How does a small helical protein grip a surface where aromatic rings and methionines lie among lysines, arginines and exposed backbone? Covering the greasy groups releases water, but any polar group buried along with them needs a new partner. That is the problem posed by our target, a SWIM-type domain-containing protein from the TACK group of archaea. Every structure and binding effect here is computed, and none is measured.

The target sequence is: MYYDESVLKSFKLKFKFKGKSWINRCIERLSDIIETDHPNVWFVKGRIEFGDYNPFYKVVFFSDFKCYFCTCYSMDKRYYLVRMRDICTHIGSVILWRMLRGELFEKYRSM

We start from this 79-residue minibinder: MSEILKLLADEFSEAEVAVQMLMSILGNLSEEEIRERLKLFKKRGFKVFDDIEPDESIEEIERKVDEIYEKLKKEKEKQ

In silico complex, binder last:
Amino acid sequence: MYYDESVLKSFKLKFKFKGKSWINRCIERLSDIIETDHPNVWFVKGRIEFGDYNPFYKVVFFSDFKCYFCTCYSMDKRYYLVRMRDICTHIGSVILWRMLRGELFEKYRSM
Amino acid sequence: MSEILKLLADEFSEAEVAVQMLMSILGNLSEEEIRERLKLFKKRGFKVFDDIEPDESIEEIERKVDEIYEKLKKEKEKQ
Repeated sequence: MYYDESVLKSFKLKFKFKGKSWINRCIERLSDIIETDHPNVWFVKGRIEFGDYNPFYKVVFFSDFKCYFCTCYSMDKRYYLVRMRDICTHIGSVILWRMLRGELFEKYRSM
Repeated sequence: MSEILKLLADEFSEAEVAVQMLMSILGNLSEEEIRERLKLFKKRGFKVFDDIEPDESIEEIERKVDEIYEKLKKEKEKQ
């Protein structure tokens, strides 16, 4: 499996505060991403081995705010405040996927 | 923007989406990037952020967001 080394290096630098496991899970999830008719909406297949409860999650990029949202974020009692402030690998994988396709070139040019 | 919120409306209120977007960046973006996003949220007019100003310390922003999150969680639990 071949990835652009400079893109992968940039992704690791962007998320340097994340551990190797988090980075590796984002890479593994690349094959789980499903494009939709909306250019800023993706599905990400769930993986039980990664602790996912749902068969898939919806990841959304709000271009007006330059922010992502994932349906794995829930105010259910099962999720703690610390987890809600931690970016999920569903979003991380979509970011990496977009970087690999060149779709985020403008955002990461100065990084 | 409103069309994407409609896609989420069955599961998430506008307030929930806004709070979760801000929470997702507080640990992951630079102070400058966080302030840029908060300015965009304030310009959009999300009511949940009325008491948060973009020039506050990151610690104060985090504290206020935690308070908003807990309030929304309690309101949802009343259902």

The binder's helix 1 lies near target H38, V60 and F62, and helix 2 runs across target F69, Y73 and M84. Helix 3 meets target F65, K66 and C67, while helix 4 reaches target M75, L81 and R85. Mutations are always in the binder, and each design is built on the current lead and compared with it.

We begin with Q20V/M21E, which is far inferior by the score. In helix 2, binder Q20 rests against target F69, Y73 and M84, and binder M21 against target F62, F65 and C67. The variant has no reliable pose. Burying a carboxylate among those rings would be costly, though the shorter valine may contribute too.

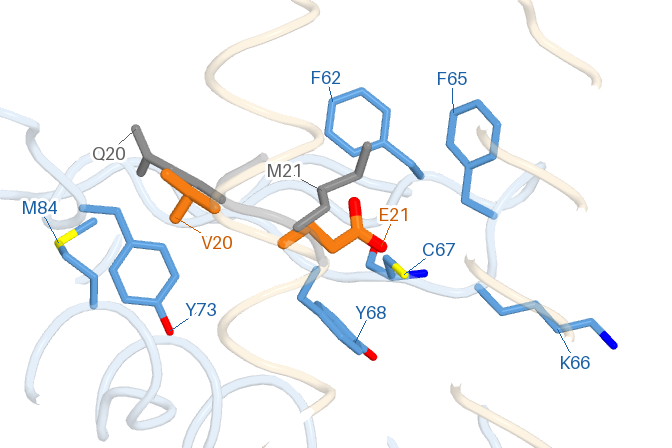
Q20V/M21E, laid onto the earlier pose near target F62, F65, Y73 and M84, with old side chains gray, new ones orange and target residues blue. These views use one predicted model apiece and draw its polar contacts as dashes; a bond that most other predictions lack is treated as absent in the text.

With F41I, predicted binding is sharply reduced. The phenylalanine in binder helix 3 lies against target F65 and C67, and with isoleucine the complex cannot be placed with confidence. Both residues are hydrophobic, so the flat ring's shape and reach probably matter.

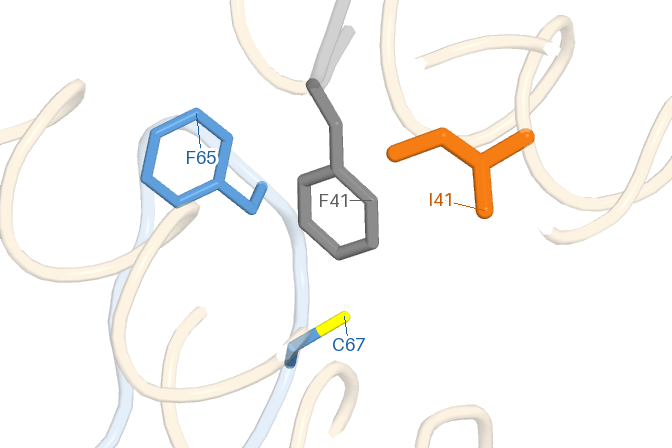
F41I, laid onto the earlier pose beside target F65 and C67.

Next comes L7W/Q20I, and predicted binding is improved. In helix 1, binder L7 only grazes the target, whereas tryptophan lies against target T36, H38, V41 and F43, with a backbone hydrogen bond to target K58. Binder I20 keeps the glutamine's neighbours and adds target M75. Either mutation could help by burying more nonpolar surface. Although binder E62 loses its salt bridge to target R85, this becomes the current lead.

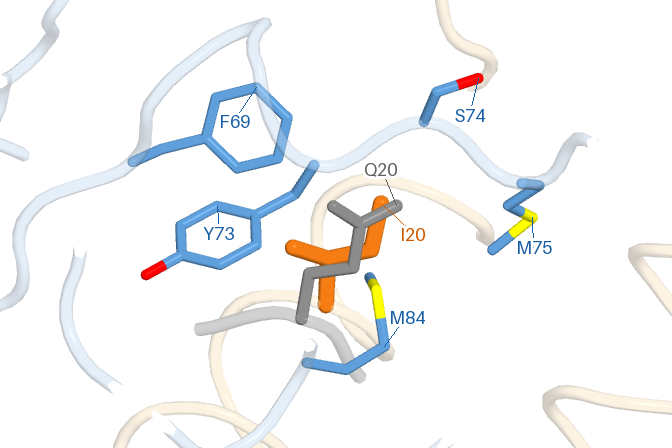
Q20I among target F69, Y73, M75 and M84.

E16L/M21Q/E33D/F41V scores as far inferior and yields no trustworthy pose. In the lead, binder E16 touches target M75, binder E33 skims target R109, and binder M21 and F41 both cover target F65 and C67. Making M21 polar while shrinking F41 plausibly undermines that patch, but we cannot separate the four mutations.

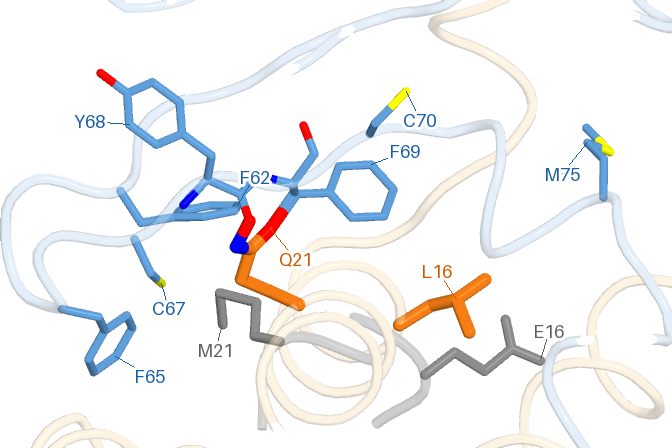
M21Q and E16L with target F62, F65, F69 and M75.

S24I is superior by the score. The serine in binder helix 2 hardly reaches target M84, R85 and M111, while isoleucine settles against target Y73. A larger nonpolar side chain seems to fill space beside that ring, and we carry it forward.

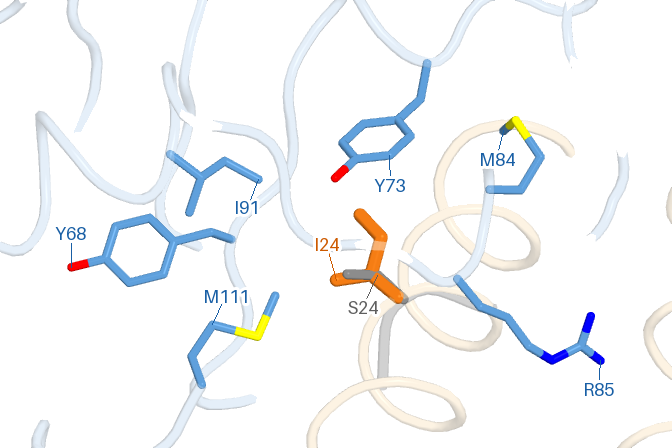
S24I near target Y73, M84, R85 and M111.

For I4H/I20Y, predicted binding is greatly reduced. Histidine in binder helix 1 hydrogen-bonds to target H38 but gives up the isoleucine's contacts with target N40 and V41. Binder Y20 adds target S74 and a hydrogen bond to the backbone of target M75, while binder M21 loses target F69. The new bonds may not repay the disturbed packing.

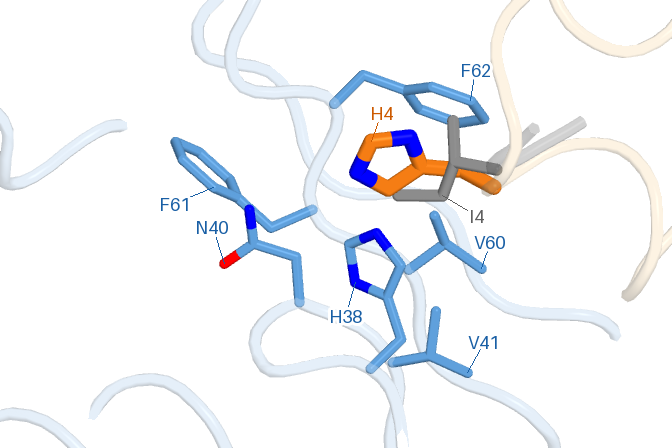
I4H beside target H38, N40, V41, V60 and F62.

F12Y leaves predicted binding essentially unchanged. Either ring, in the binder loop after helix 1, sits on target F69 and T71. Tyrosine loses a contact with target S74 and adds hydrogen bonds to the backbone of target T71 and Y73, which perhaps just offset the cost of taking its hydroxyl out of water. The current lead stays.

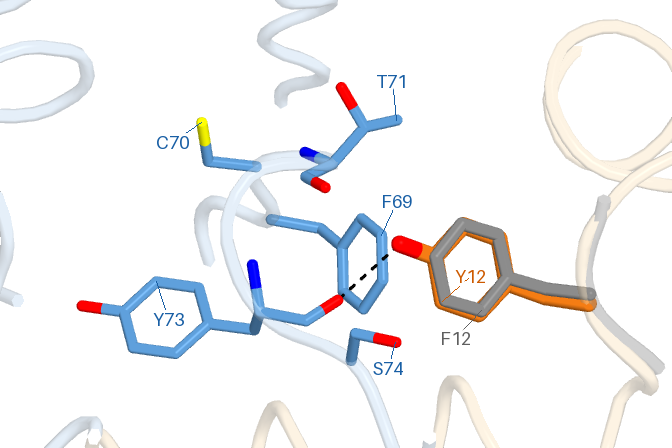
F12Y with target F69, T71, Y73 and S74.

Now L8A/A9P/F12Y/E62Q, which is superior by the score. In the same binder loop, alanine surrenders most of the leucine's packing on target V60, F62 and F69. Proline reaches target K58 and T71, where A9 had no stable contact, and Y12 again bonds to target backbone. In helix 4, binder Q62 touches target R85 as the glutamate did. Binder E3 also gains hydrogen bonds to target S63.

Since F12Y alone was neutral, the gain probably involves the other mutations, perhaps through a stiffer, reseated loop. All four enter the current lead.

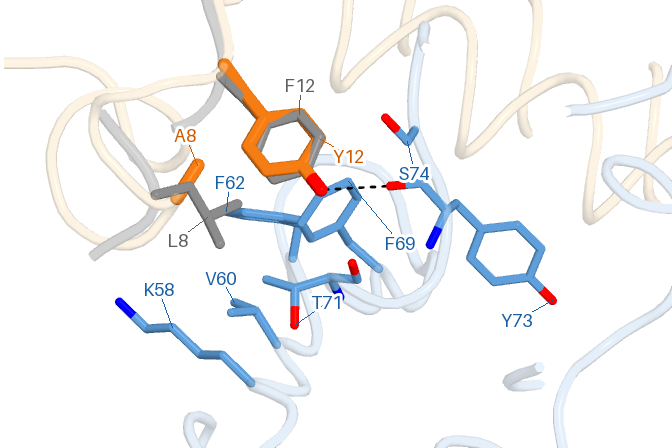
F12Y and L8A near target V60, F62, F69, T71 and Y73.

Y12F/M21G/M23A/N28D is far inferior by the score, with no dependable pose. It removes the hydroxyl of binder Y12, the binder methionine spanning target F62 to F69, and the one covering target L81 and M84. It also puts a charge on binder N28, which bonds to the backbone of target R85. Lost packing and glycine's poor fit in a helix are both plausible causes.

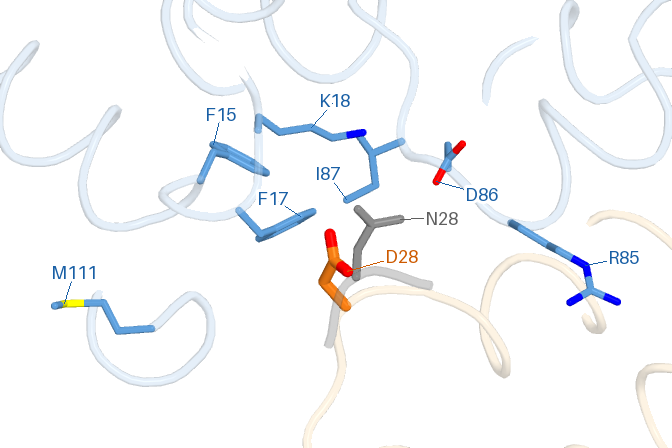
N28D near target F17, R85, D86 and I87.

R37Q alone leaves predicted binding severely reduced. The arginine in binder helix 3 lies along target K66 and C67 and hydrogen-bonds to the K66 backbone; with glutamine, no convincing complex emerges. Arginine's length and its spread of hydrogen-bond donors may be what secures this stretch.

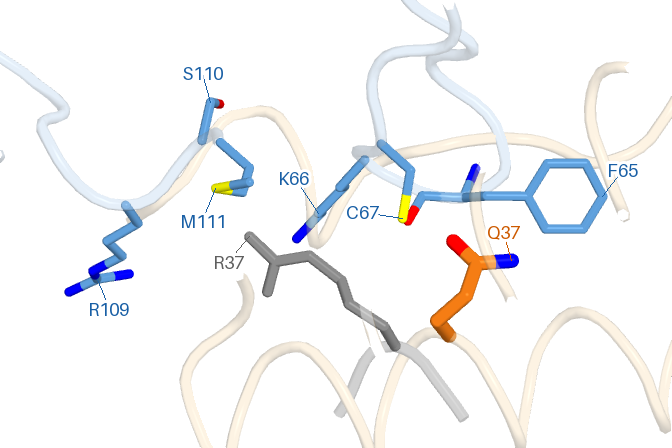
R37Q, laid onto the earlier pose by target F65, K66 and C67.

With E33H/Y69Q, the design is inferior by the score. Binder H33 gains a contact with target R109. In helix 4, however, binder Q69 keeps target M75 and L81 but loses the tyrosine's contact with target M84 and its bond to the backbone of target S74. Binder E3 also lets go of target S63. The missing ring is a reasonable suspect, though untested alone.

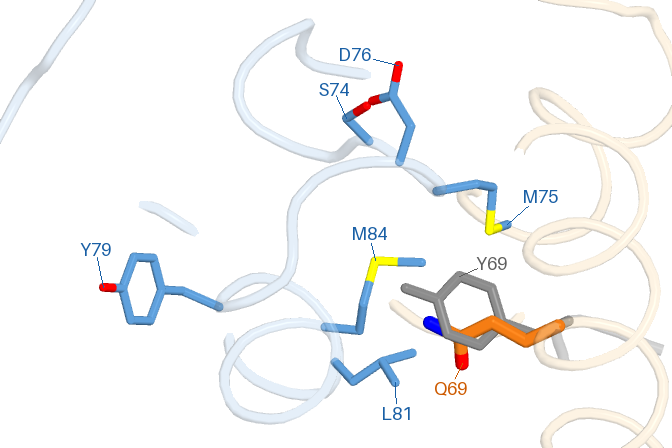
Y69Q among target S74, M75, L81 and M84.

Predicted binding is heavily reduced for Y12F/I20V/Y69G/K76R. Binder F12 lacks the tyrosine's hydrogen bonds, binder V20 falls short of target M75, and neither G69 nor R76 of the binder holds a steady contact. The old residues at 20, 69 and 76 all touched target M75, so uncovering that methionine may explain much of the loss.

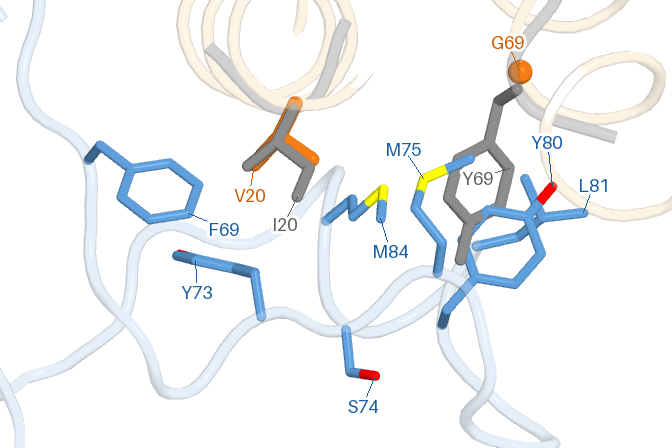
I20V and Y69G around target F69, M75, L81 and M84.

E3R/F41I/K73R/K76R is inferior by the score. Binder R3 loses the glutamate's hydrogen bonds to target S63 and D64, although it removes a like-charge pairing with D64. Binder I41 keeps target F65 but loses C67. In helix 4, both arginines still touch target M75, but R73 drops the lysine's bond to the backbone of target Y79. The contacts do not explain why F41I retains a pose here when it did not earlier.

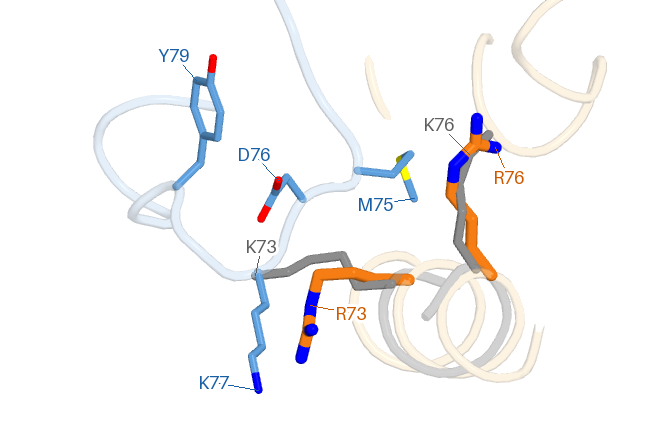
K73R and K76R beside target M75, K77 and Y79.

For F41Y, predicted binding is greatly reduced. The tyrosine hydrogen-bonds to the backbone of target F65 but leaves target C67. Binder R37 also loses C67, and binder M21 loses target Y68 and F69. Accommodating a single hydroxyl appears to shift the whole cluster.

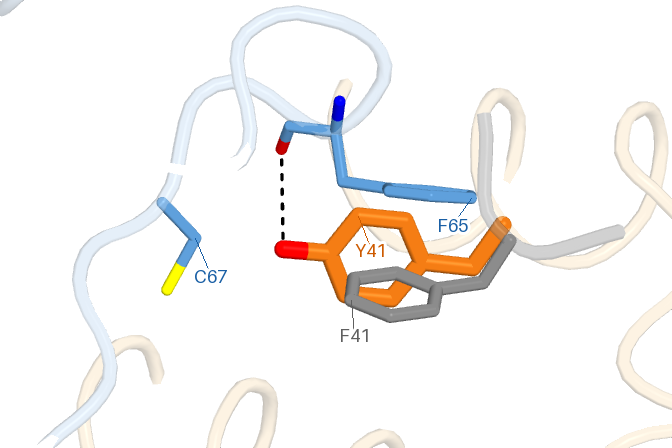
F41Y with target F65 and C67.

E3Q/E33L/R37K/E77F comes out far inferior by the score and has no credible pose. In the lead, binder E3 bonds to target S63 and D64, binder E33 has no lasting contact, and binder E77 touches target K77. Lysine keeps the charge of binder R37 but lacks its guanidinium group. That fits the result for R37Q, although the other mutations may share the blame.

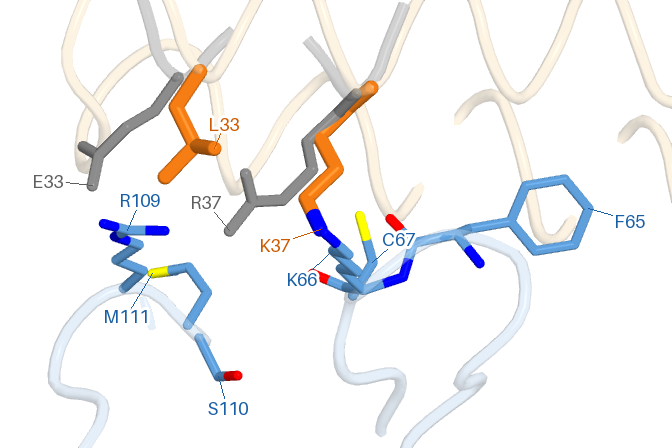
R37K and E33L, laid onto the earlier pose near target K66, C67 and R109.

With I4E/I20Y/N28Y/F41W, predicted binding is again much reduced. Binder E4 leaves target F65 and takes over the bonds to target S63 from binder E3, placing its charge near target D64. Binder Y20 and W41 keep their predecessors' contacts and bond to the backbone of target M75 and F65, respectively. Binder Y28 trades the bond to target R85 for contact with target F17. The larger rings may crowd the interface, but the contacts identify no single cause.

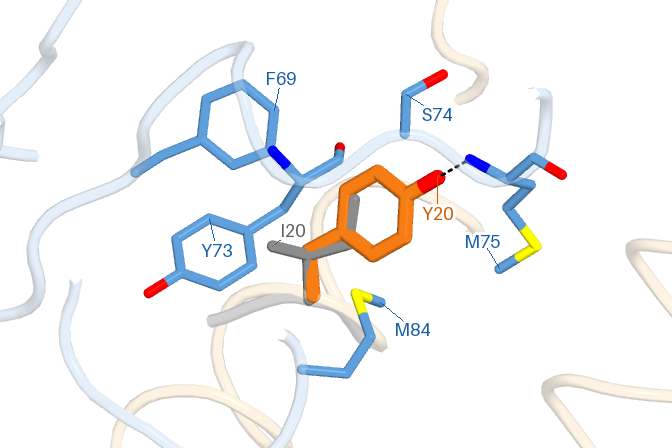
I20Y among target F69, Y73, S74, M75 and M84.

E16W/L40I is far inferior by the score. Binder W16 touches target M75 as the glutamate did, and I40 in binder helix 3 keeps target F65 but loses K66. Elsewhere, binder Y69 loses its bond to target S74, and binder L72 leaves target M75. The bulky indole may displace these neighbours, though the branched isoleucine could also be responsible.

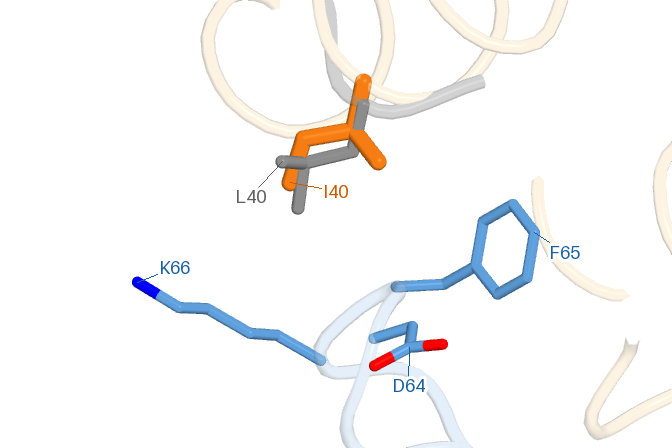
L40I beside target D64, F65 and K66.

W7L/I24S restores two starting residues, and predicted binding is reduced. Binder L7 keeps the tryptophan's contacts and adds target V60 and F62, whereas binder S24 merely brushes target Y73, I87 and M111, which the isoleucine covers. Binder E3 also loses its bonds to target S63 and D64. Given the earlier gain from S24I, the serine may suffice to explain this, leaving the tryptophan's own value uncertain.

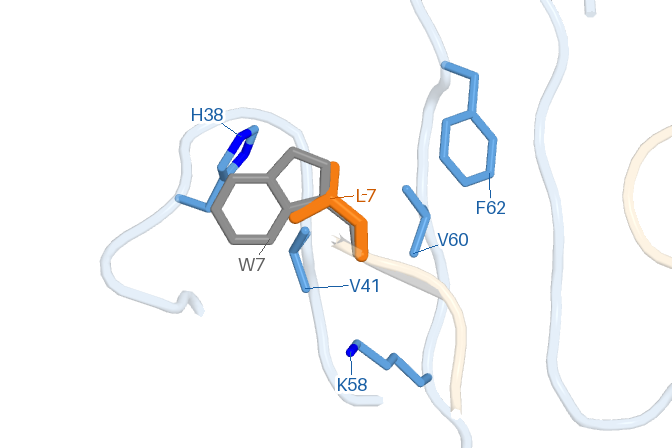
W7L near target H38, V41, K58, V60 and F62.

P9W is inferior by the score. Either residue in this binder loop touches target K58 and T71, and binder E3 loses its bond to the backbone of target D64. The contacts explain little, but proline's restraint on the loop may be worth more than added bulk.

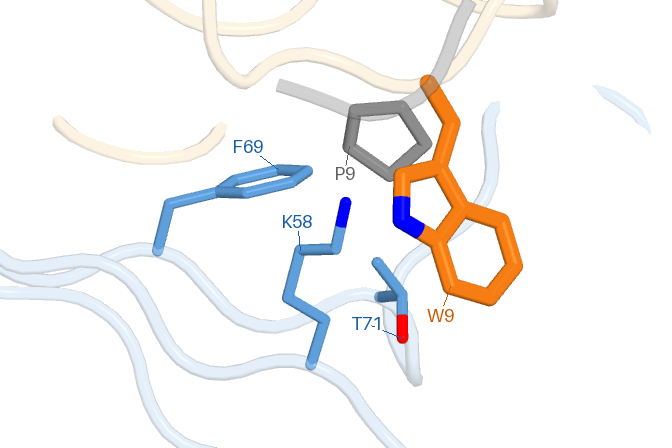
P9W with target K58, F69 and T71.

The best design overall is therefore the lead carrying L7W/L8A/A9P/F12Y/Q20I/S24I/E62Q. It is far superior to the start by the score, and its interface is predicted with confidence.

Its sequence is: MSEILKWAPDEYSEAEVAVIMLMIILGNLSEEEIRERLKLFKKRGFKVFDDIEPDESIEEIQRKVDEIYEKLKKEKEKQ

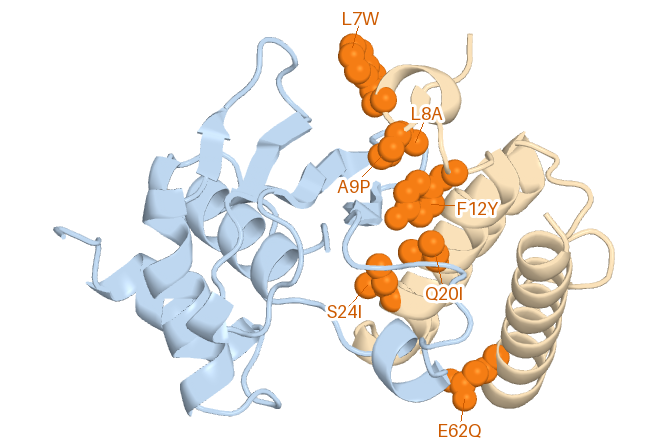
The whole final complex, with the target pale blue, the binder pale orange and side chains that differ from the start as orange spheres.

So what does this target want? The predictions favor closely fitted nonpolar side chains along binder helix 2: isoleucine at 24 against target Y73 and, with less direct evidence, isoleucine at 20 and methionine at 21 against the target's aromatic patch. In binder helix 3, they favor phenylalanine at 41 on target F65 and C67, and arginine at 37 reaching the backbone of target K66.

Around that core, they favor proline at binder position 9 and an aromatic ring at 12. Binder Y69 covering target M75, and W7 beside target H38 and V41, belong to the best design, though neither is tested alone.

The predictions discourage polar replacements for binder M21, substitutes for F41 or R37, and uncovering target M75. Designs with larger rings at binder positions 9, 16, 20 or 41 also fare worse, even when they add hydrogen bonds. On this surface, the models favor filling an open space while leaving the neighbouring packing intact.